A glutamate on one of the target's helices lay at the heart of this site, held between a tyrosine and a tryptophan of the binder. The target was a PIN domain-containing protein from Gammaproteobacteria, possibly a single domain of it, and the binder was a 115-residue nanobody. Every structure and verdict on binding here came from computation, and none was checked by experiment.

Target sequence: MILVDTAIWVNHLHQRNEELSALLDNDAILIHPFVIGELACGSLRHRRRVLTGLHEIPSIDMVSNRGVMDFIERNALFSVGIGWIDAHLLAATARTEGCQLWTRDKRLQFQAERLNISHSCVYA

Starting nanobody, numbered sequentially rather than by an antibody scheme: QVQLQESGGGLVQAGGSLRLSCAASGSITNITLDTWYRQAPGKQREWVATMLPGGKTVYASSVEGRFTLSRDNAKNTVYLQMNSLKPEDTAVYYCNLTQGRRNYWGQGTQVTVSS

Predicted starting complex, target first:
């Protein structure tokens, strides 16, 4: 399963991402409720259709706010240039068996790679 | 440490075929996702094809019908068969294998299709 961050969704909604489309069609995608919330705060073309579609995607099980605070401390995720929602995405991914985080944000990707939960890697 | 080795690239005339291999060393077993990307000079990396859990294959529209993914579990190797090659298929091809939560990348293999 792959959890997709907000920026990947924004780009996909502007110009179809073929990889994301194929993964969606084959039930390989989870969505985080905070990602839906971030998208809902943006300018969405065909807003009702888009939000309805996002709610049809299986939701990842969220980690509680206290659980994310503990996750930040245990994994030294402070002072590394990621935000609260990023920490929620990392925590939810780390707690979900067989799940990986897909992001293009280099700082978030670095943490996902360090935690062994990254979907993609720019170095090889 | 686990590593991937891509092979099978080279120079081929338009209309020709190549088979790329992505062989995993070490303890990479029970591959859950395998994906090929390509990157032409001066362009962004482009998704080519993915084998999903259960063996279903999906392709970018630019290669569908011409490229075929397959896997040999005994050899821990994934293949990309490329038929009816076109000059626009010229790129460095990278394999990415996923086992559980870990991603592994190869160093890339050059494919050059001459007109």
């Amino acid at each position: 399963m792959i959890l997709v961050d907000t920026a990947i969704w924004v780009n996909h909604l502007h110009q179809r991402n073929e990889e994301l489309s194929a993964l969606l069609d084959n039930d390989a995608i989870l969505i985080h409720p905070f990602v839906i919330g971030e998208l809902a705060c943006g300018s969405l073309r065909h807003r009702r259709r888009v939000l309805t579609g996002l709610h049809e995607i299986p939701s990842i099980d969220m980690v509680s706010n206290r659980g994310v605070m503990d996750f930040i401390e245990r994994n030294a995720l402070f002072s590394v240039g990621i935000g609260w929602i990023d920490a929620h995405l990392l925590a939810a991914t780390a707690r979900t068996e067989g799940c990986q985080l897909w992001t293009r944000d280099k700082r978030l990707q670095f943490q996902a790679e360090r935690l062994n939960i990254s979907h993609s890697c720019v170095y090889a | 440490q686990v590593q991937l080795q891509e092979s099978g690239g080279g120079l081929v005339q338009a209309g020709g075929s190549l088979r790329l291999s992505c062989a995993a060393s070490g303890s990479i077993t029970n591959i859950t996702l395998d994906t090929w990307y390509r990157q032409a000079p001066g362009k962004q990396r482009e998704w080519v094809a993915t084998m999903l859990p259960g063996g279903k294959t999906v392709y970018a529209s630019s290669v569908e019908g011409r490229f075929t993914l397959s896997r040999d579990n005994a050899k821990n190797t994934v293949y990309l068969q490329m038929n009816s090659l076109k000059p626009e298929d010229t790129a460095v091809y990278y394999c990415n294998l996923t086992q559980g939560r870990r991603n592994y990348w190869g160093q890339g293999t050059q494919v050059t299709v001459s007109s």

That glutamate was Glu19. The nanobody's framework Tyr37 hydrogen-bonded to it, Trp47 covered it along with the target's Glu18 and Ala22, and Ser61 bonded to Glu18. Further along the helix, CDR2 placed Val58 on Ala22, and Leu52 and Lys56 on Asn26. In CDR3, Arg101 reached the target's Ala94, Thr96, Gln100 and Ile117, while Arg102, Asn103 and the framework's Trp105 followed the target loop from Asn116 to Cys121.

The first trial combined p.Leu52Glu, p.Lys56Gln and p.Arg102Ser, and predicted binding was far weaker than for the starting design. Leu52 and Lys56 had rested against the target's Asn26, the lysine also hydrogen-bonding to it, and Arg102 had lain on Asn116. The variant could not be placed on the target with confidence, so there were no new contacts to read, and no single change could be blamed.

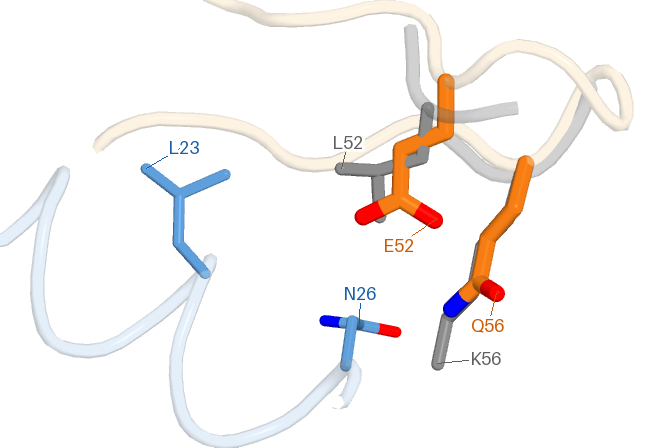
The changes p.Leu52Glu and p.Lys56Gln laid onto the earlier design's pose near Leu23 and Asn26, with old side chains gray, new ones orange and target residues blue. Only one of the repeated predictions is pictured each time, with dashes for its possible hydrogen bonds; the text follows the consensus of the predictions, so the two can differ.

Trial 2 made p.Leu52Asn alone, and computed binding went down sharply. Leucine's contact with the target's Asn26 gave way to a model with no reliable pose. Asparagine is close to leucine in size but polar, which suggested that this CDR2 position depended on a hydrophobic side chain.

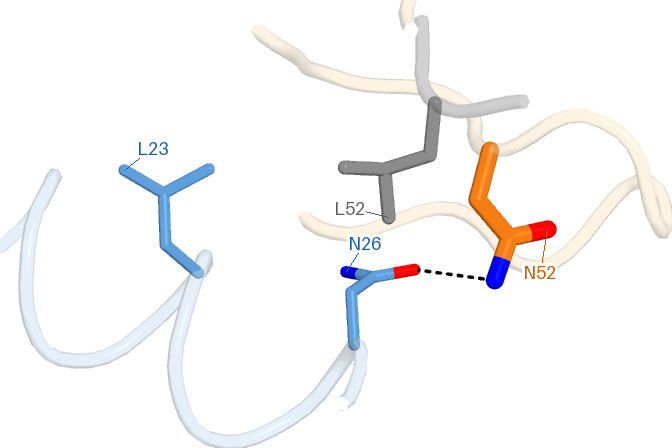
The change p.Leu52Asn beside the target's Leu23 and Asn26.

In trial 3, p.Leu33Arg in CDR1 was superior by the score. Leucine had only grazed the target's Ile2 and His119, whereas arginine lay against Ile2 and hydrogen-bonded to Gln100, both on strands. Its long aliphatic stem and polar tip probably suited a surface offering a hydrophobic side chain near an amide. This variant became the best design so far.

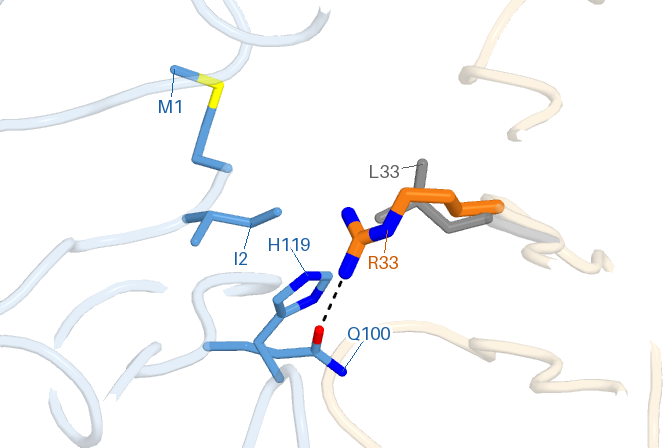
The change p.Leu33Arg among the target's Met1, Ile2, Gln100 and His119.

Trial 4 introduced p.Thr35Trp, also in CDR1, and predicted binding was weaker. Threonine had hardly reached the target's Glu19. Tryptophan settled against His119, but the binder's Arg33 lost its hold on both Ile2 and Gln100. The bulky ring seemed to have crowded out a more useful neighbour, and Thr35 stayed.

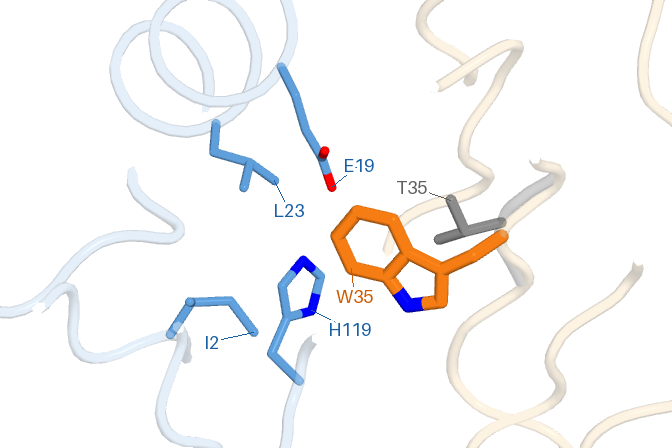
The change p.Thr35Trp with the target's Ile2, Glu19, Leu23 and His119.

With p.Asn103Ser in trial 5, computed binding was essentially unchanged. In the best design so far, this CDR3 asparagine hydrogen-bonded to the target's Gln100 and to the backbone of Ser118, and serine did the same. A hydroxyl could apparently stand in for the amide, but it brought no advantage and was not kept.

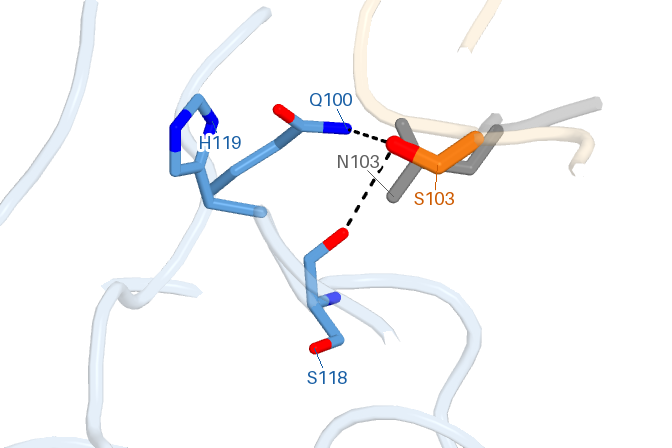
The change p.Asn103Ser near the target's Gln100, Ser118 and His119.

Trial 6 tested p.Leu52Asp, which was far inferior by the score. Where leucine had sat firmly on the target's Asn26, aspartate barely reached it. The binder's Arg101 gained hydrogen bonds to the backbone of Thr93 and Thr96, but these did not rescue the design. A carboxylate is costly to strip of water, and as with asparagine, the loss of a nonpolar surface was the likely problem.

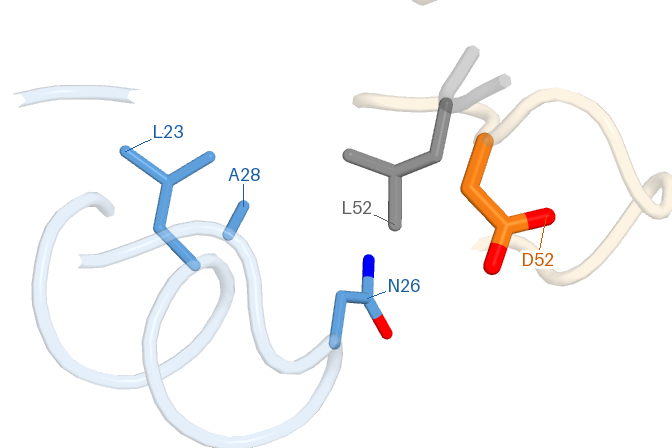
The change p.Leu52Asp with the target's Leu23, Asn26 and Ala28.

The change in trial 7, p.Arg102Asn, left predicted binding about level. By this stage the CDR3 arginine only brushed the target's Gln100 and Asn116. Asparagine formed a hydrogen bond to Asn116, and the binder's Arg101 added one to the backbone of Thr96. Hydrogen bonds near solvent often merely replace bonds to water, which may be why these earned nothing. Arg102 remained.

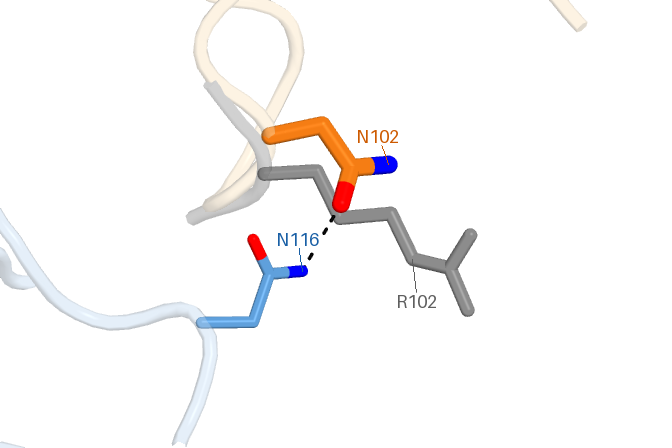
The change p.Arg102Asn next to the target's Asn116.

Trial 8 made p.Val58Met in CDR2, and computed binding held steady. Valine had touched the target's Ala22, and the longer, flexible methionine spread over Ala22, Leu23 and Asn26. The contacts did not explain why wider coverage of the helix brought no gain, and the change was set aside.

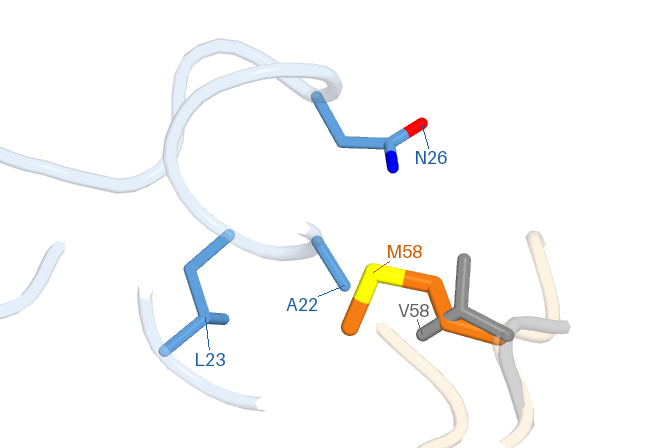
The change p.Val58Met along the target's Ala22, Leu23 and Asn26.

In trial 9, p.Leu52Phe sent computed binding up. Phenylalanine kept leucine's contact with the target's Asn26 and extended it to Leu23, plausibly burying more hydrophobic surface under its broad ring. The binder's Arg101 also gained bonds to the backbone of Thr93 and Thr96, but since those had appeared with aspartate too, the ring was the likelier source of the gain. Phe52 joined Arg33 in the best design so far.

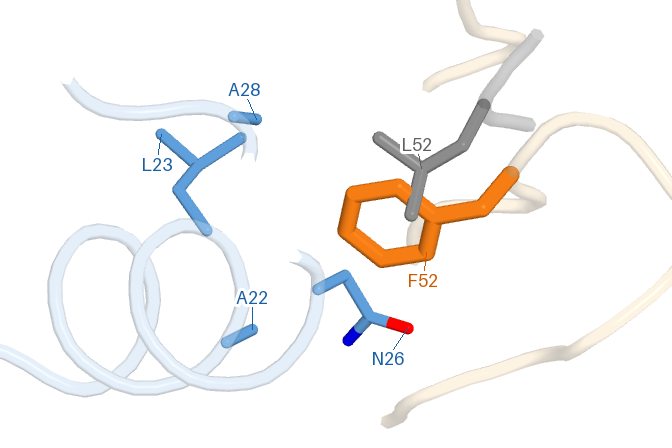
The change p.Leu52Phe with the target's Ala22, Leu23, Asn26 and Ala28.

Trial 10 followed with p.Phe52Tyr, and predicted binding was much weaker. Tyrosine lay on the target's Leu23 and Asn26 just as phenylalanine had, while elsewhere the binder's Arg101 lost its bond to the Thr93 backbone and Asn103 its bond to Gln100. The local contacts did not account for so large a drop. One reading, consistent with asparagine and aspartate, was that this spot tolerated polar groups poorly, even a single added hydroxyl. Phe52 was retained.

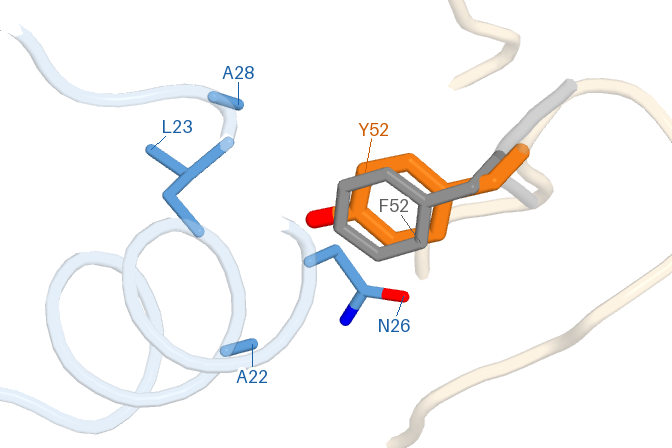
The change p.Phe52Tyr with the target's Ala22, Leu23, Asn26 and Ala28.

Trial 11 placed p.Thr98Ile in CDR3, and the variant was inferior by the score. Both side chains only skimmed the target's Gln100, so the differences lay with their neighbours. The binder's Arg33 gave up its bond to Gln100 and came to rest on Leu23, while Arg101 lost contact with Ala94 and its bond to the Thr93 backbone. The larger side chain may have pushed these arginines out of place, and the change was dropped.

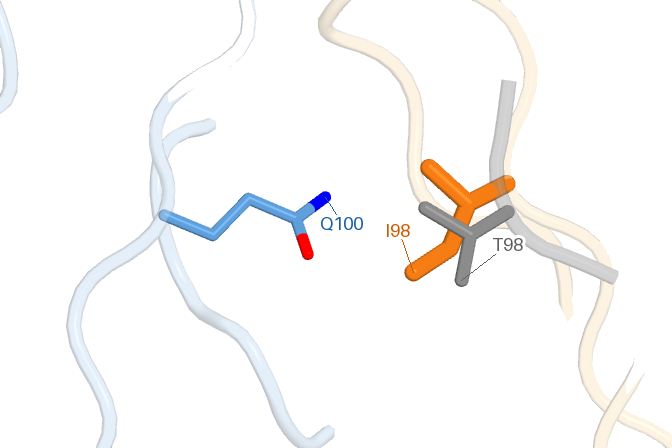
The change p.Thr98Ile beside the target's Gln100.

With p.Arg33His in trial 12, computed binding went down. Arginine's contact with the target's Ile2 and its bond to Gln100 both vanished, leaving histidine in faint contact with Leu23 and Ala28. The binder's Arg101 also lost its bond to the Thr93 backbone. Like the original leucine, histidine was probably too short to reach Gln100, so Arg33 stayed.

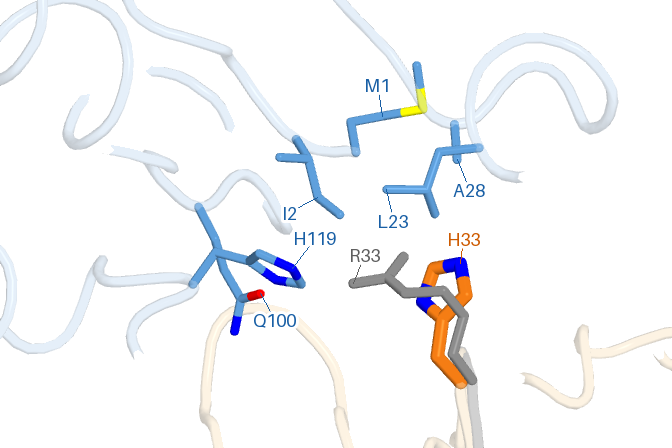
The change p.Arg33His with the target's Ile2, Leu23, Ala28 and Gln100.

Trial 13 tried p.Arg102Ile, and predicted binding was neither stronger nor weaker. Arginine and isoleucine each made only glancing contact with the target's Gln100. Charged, polar and hydrophobic residues had now performed alike here, as would be expected of a position on the rim of the interface. The best design so far was unaltered.

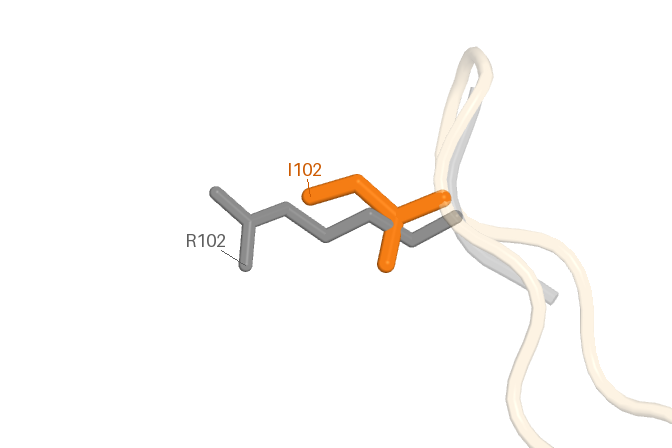
The change p.Arg102Ile, with no target residue close enough to be drawn.

Trial 14 grouped p.Ile31Val, p.Pro53Ala and p.Val58Arg, and the result was comparable by the score. Positions 31 in CDR1 and 53 in CDR2 had no lasting contact with the target before or after. Arg58 rested on Ala22 as valine had, while the binder's Lys56 let go of Asn26 altogether. That loss was either cheap or offset by something else in the group, and the variant was not adopted.

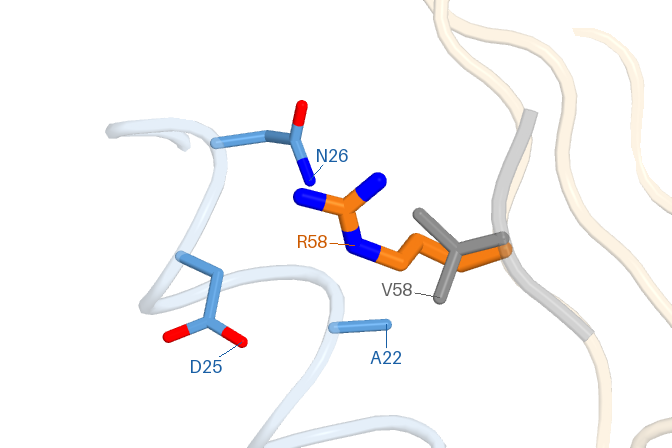
The change p.Val58Arg near the target's Ala22, Asp25 and Asn26.

In trial 15, p.Thr98Val left computed binding much as it was. Valine, like threonine, scarcely touched the target's Gln100. The binder's Arg101 lost its bond to the Thr93 backbone, but Arg33 kept its bond to Gln100. Since valine has nearly the shape of threonine without the hydroxyl, size appeared to matter more than polarity here. Thr98 remained in the best design so far.

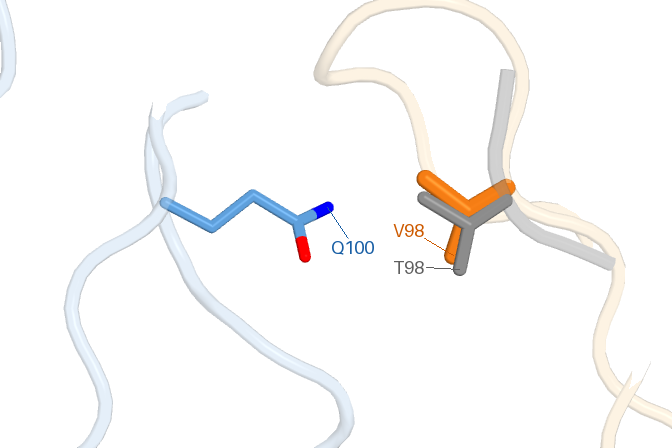
The change p.Thr98Val beside the target's Gln100.

Trial 16 brought together p.Val58Arg, p.Thr98Val and p.Arg102Ile, and predicted binding was stronger. Arg58 still sat on the target's Ala22, Val98 grazed Gln100, and Ile102 brushed Gln100 and Asn116, while the binder's Lys56 again left Asn26. These contacts offered no clear explanation. Each change had already appeared in a neutral trial, so small benefits may have added up, perhaps including an attraction between Arg58 and the target's nearby Asp25, though no such bond was seen. The credit belonged to the set, and all three entered the best design so far.

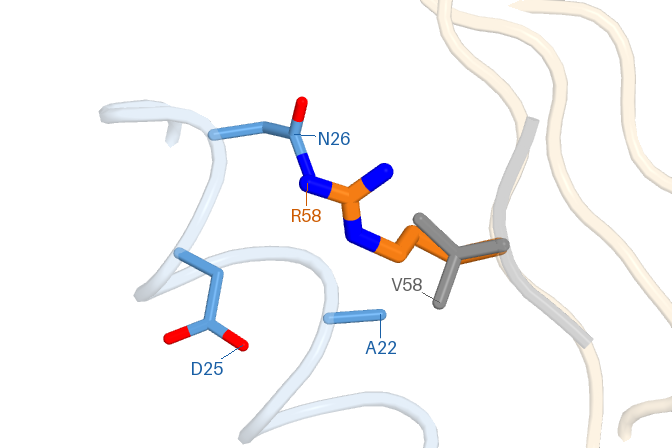
The change p.Val58Arg near the target's Ala22, Asp25 and Asn26.

Trial 17 made p.Val98Leu, which proved inferior by the score. Leucine touched the target's Gln100 as lightly as valine had, but the binder's Arg33 again traded its Gln100 bond for contact with Leu23, and Arg101 came off the target's Gly98. The echo of isoleucine supported the idea that extra bulk here disturbed Arg33. Val98 was kept.

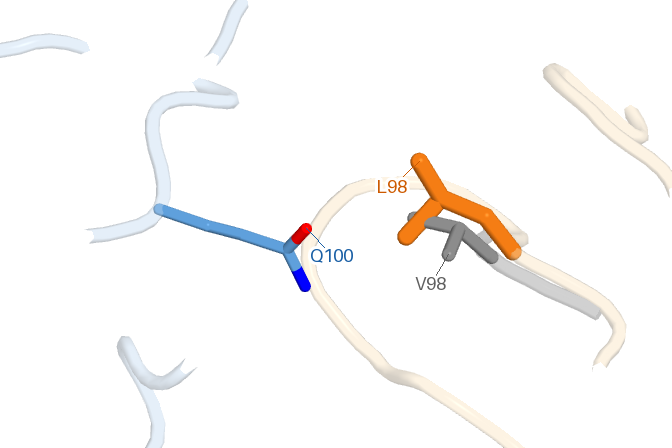
The change p.Val98Leu beside the target's Gln100.

With p.Gly100Leu in trial 18, computed binding showed no real change. This CDR3 position made only slight contact with the target's Gly98, whether it held glycine or leucine. The added side chain apparently found little to bury itself against, and the binder kept its glycine.

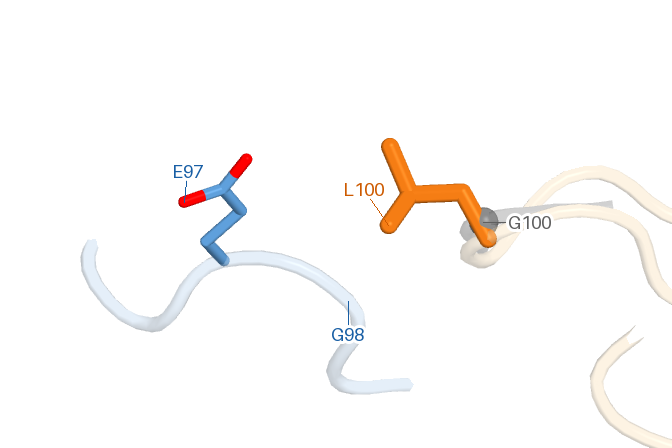
The change p.Gly100Leu near the target's Glu97 and Gly98.

The overall best was the design from trial 16, carrying p.Leu33Arg, p.Leu52Phe, p.Val58Arg, p.Thr98Val and p.Arg102Ile. Its predicted binding was far stronger than that of the starting nanobody, and its interface was modelled with confidence.

Final nanobody: QVQLQESGGGLVQAGGSLRLSCAASGSITNITRDTWYRQAPGKQREWVATMFPGGKTRYASSVEGRFTLSRDNAKNTVYLQMNSLKPEDTAVYYCNLVQGRINYWGQGTQVTVSS

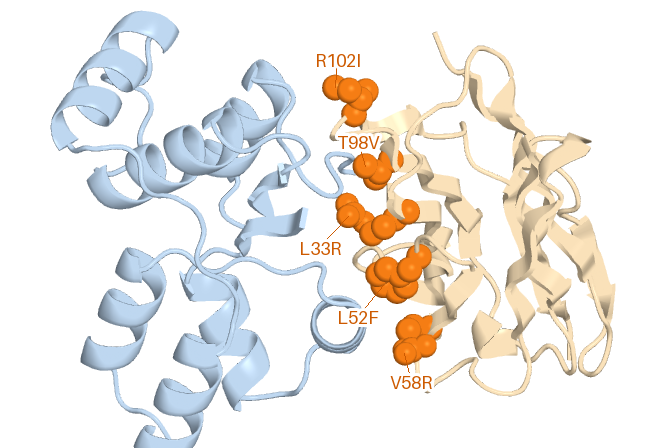
The whole final complex, with the target pale blue, the binder pale orange and the side chains that differ from the start as orange spheres.

Taken together, the predictions favored a binder that covered the target's helix with nonpolar surface and met its strands and loops with hydrogen bonds. Position 52 did best with a hydrophobic ring, phenylalanine, lying over the target's Ala22, Leu23 and Asn26. Position 33 did best with arginine, long enough to lie on Ile2 and bond to Gln100. At position 103, either asparagine or serine could bond to Gln100 and the Ser118 backbone.

The rest of the modelled interface came from residues that were never varied, so their importance was inferred from contacts alone. The binder's Tyr37, Trp47 and Ser61 held the target's Glu18 and Glu19, and Arg101 bonded to the backbone of Thr93, Ala94, Cys99 and Gln100. Arg45 reached the Val122 backbone, and Trp105 lay on Ser120. Binder positions 58, 100 and 102 were more permissive, with Arg58 and Ile102 favored only as part of a set with Val98.

The predictions argued most strongly against polar or acidic side chains at binder position 52, tyrosine included. They also disfavored shorter residues at 33, tryptophan at 35, and side chains larger than threonine or valine at 98, all of which left the target's Gln100 without its hydrogen bond from position 33.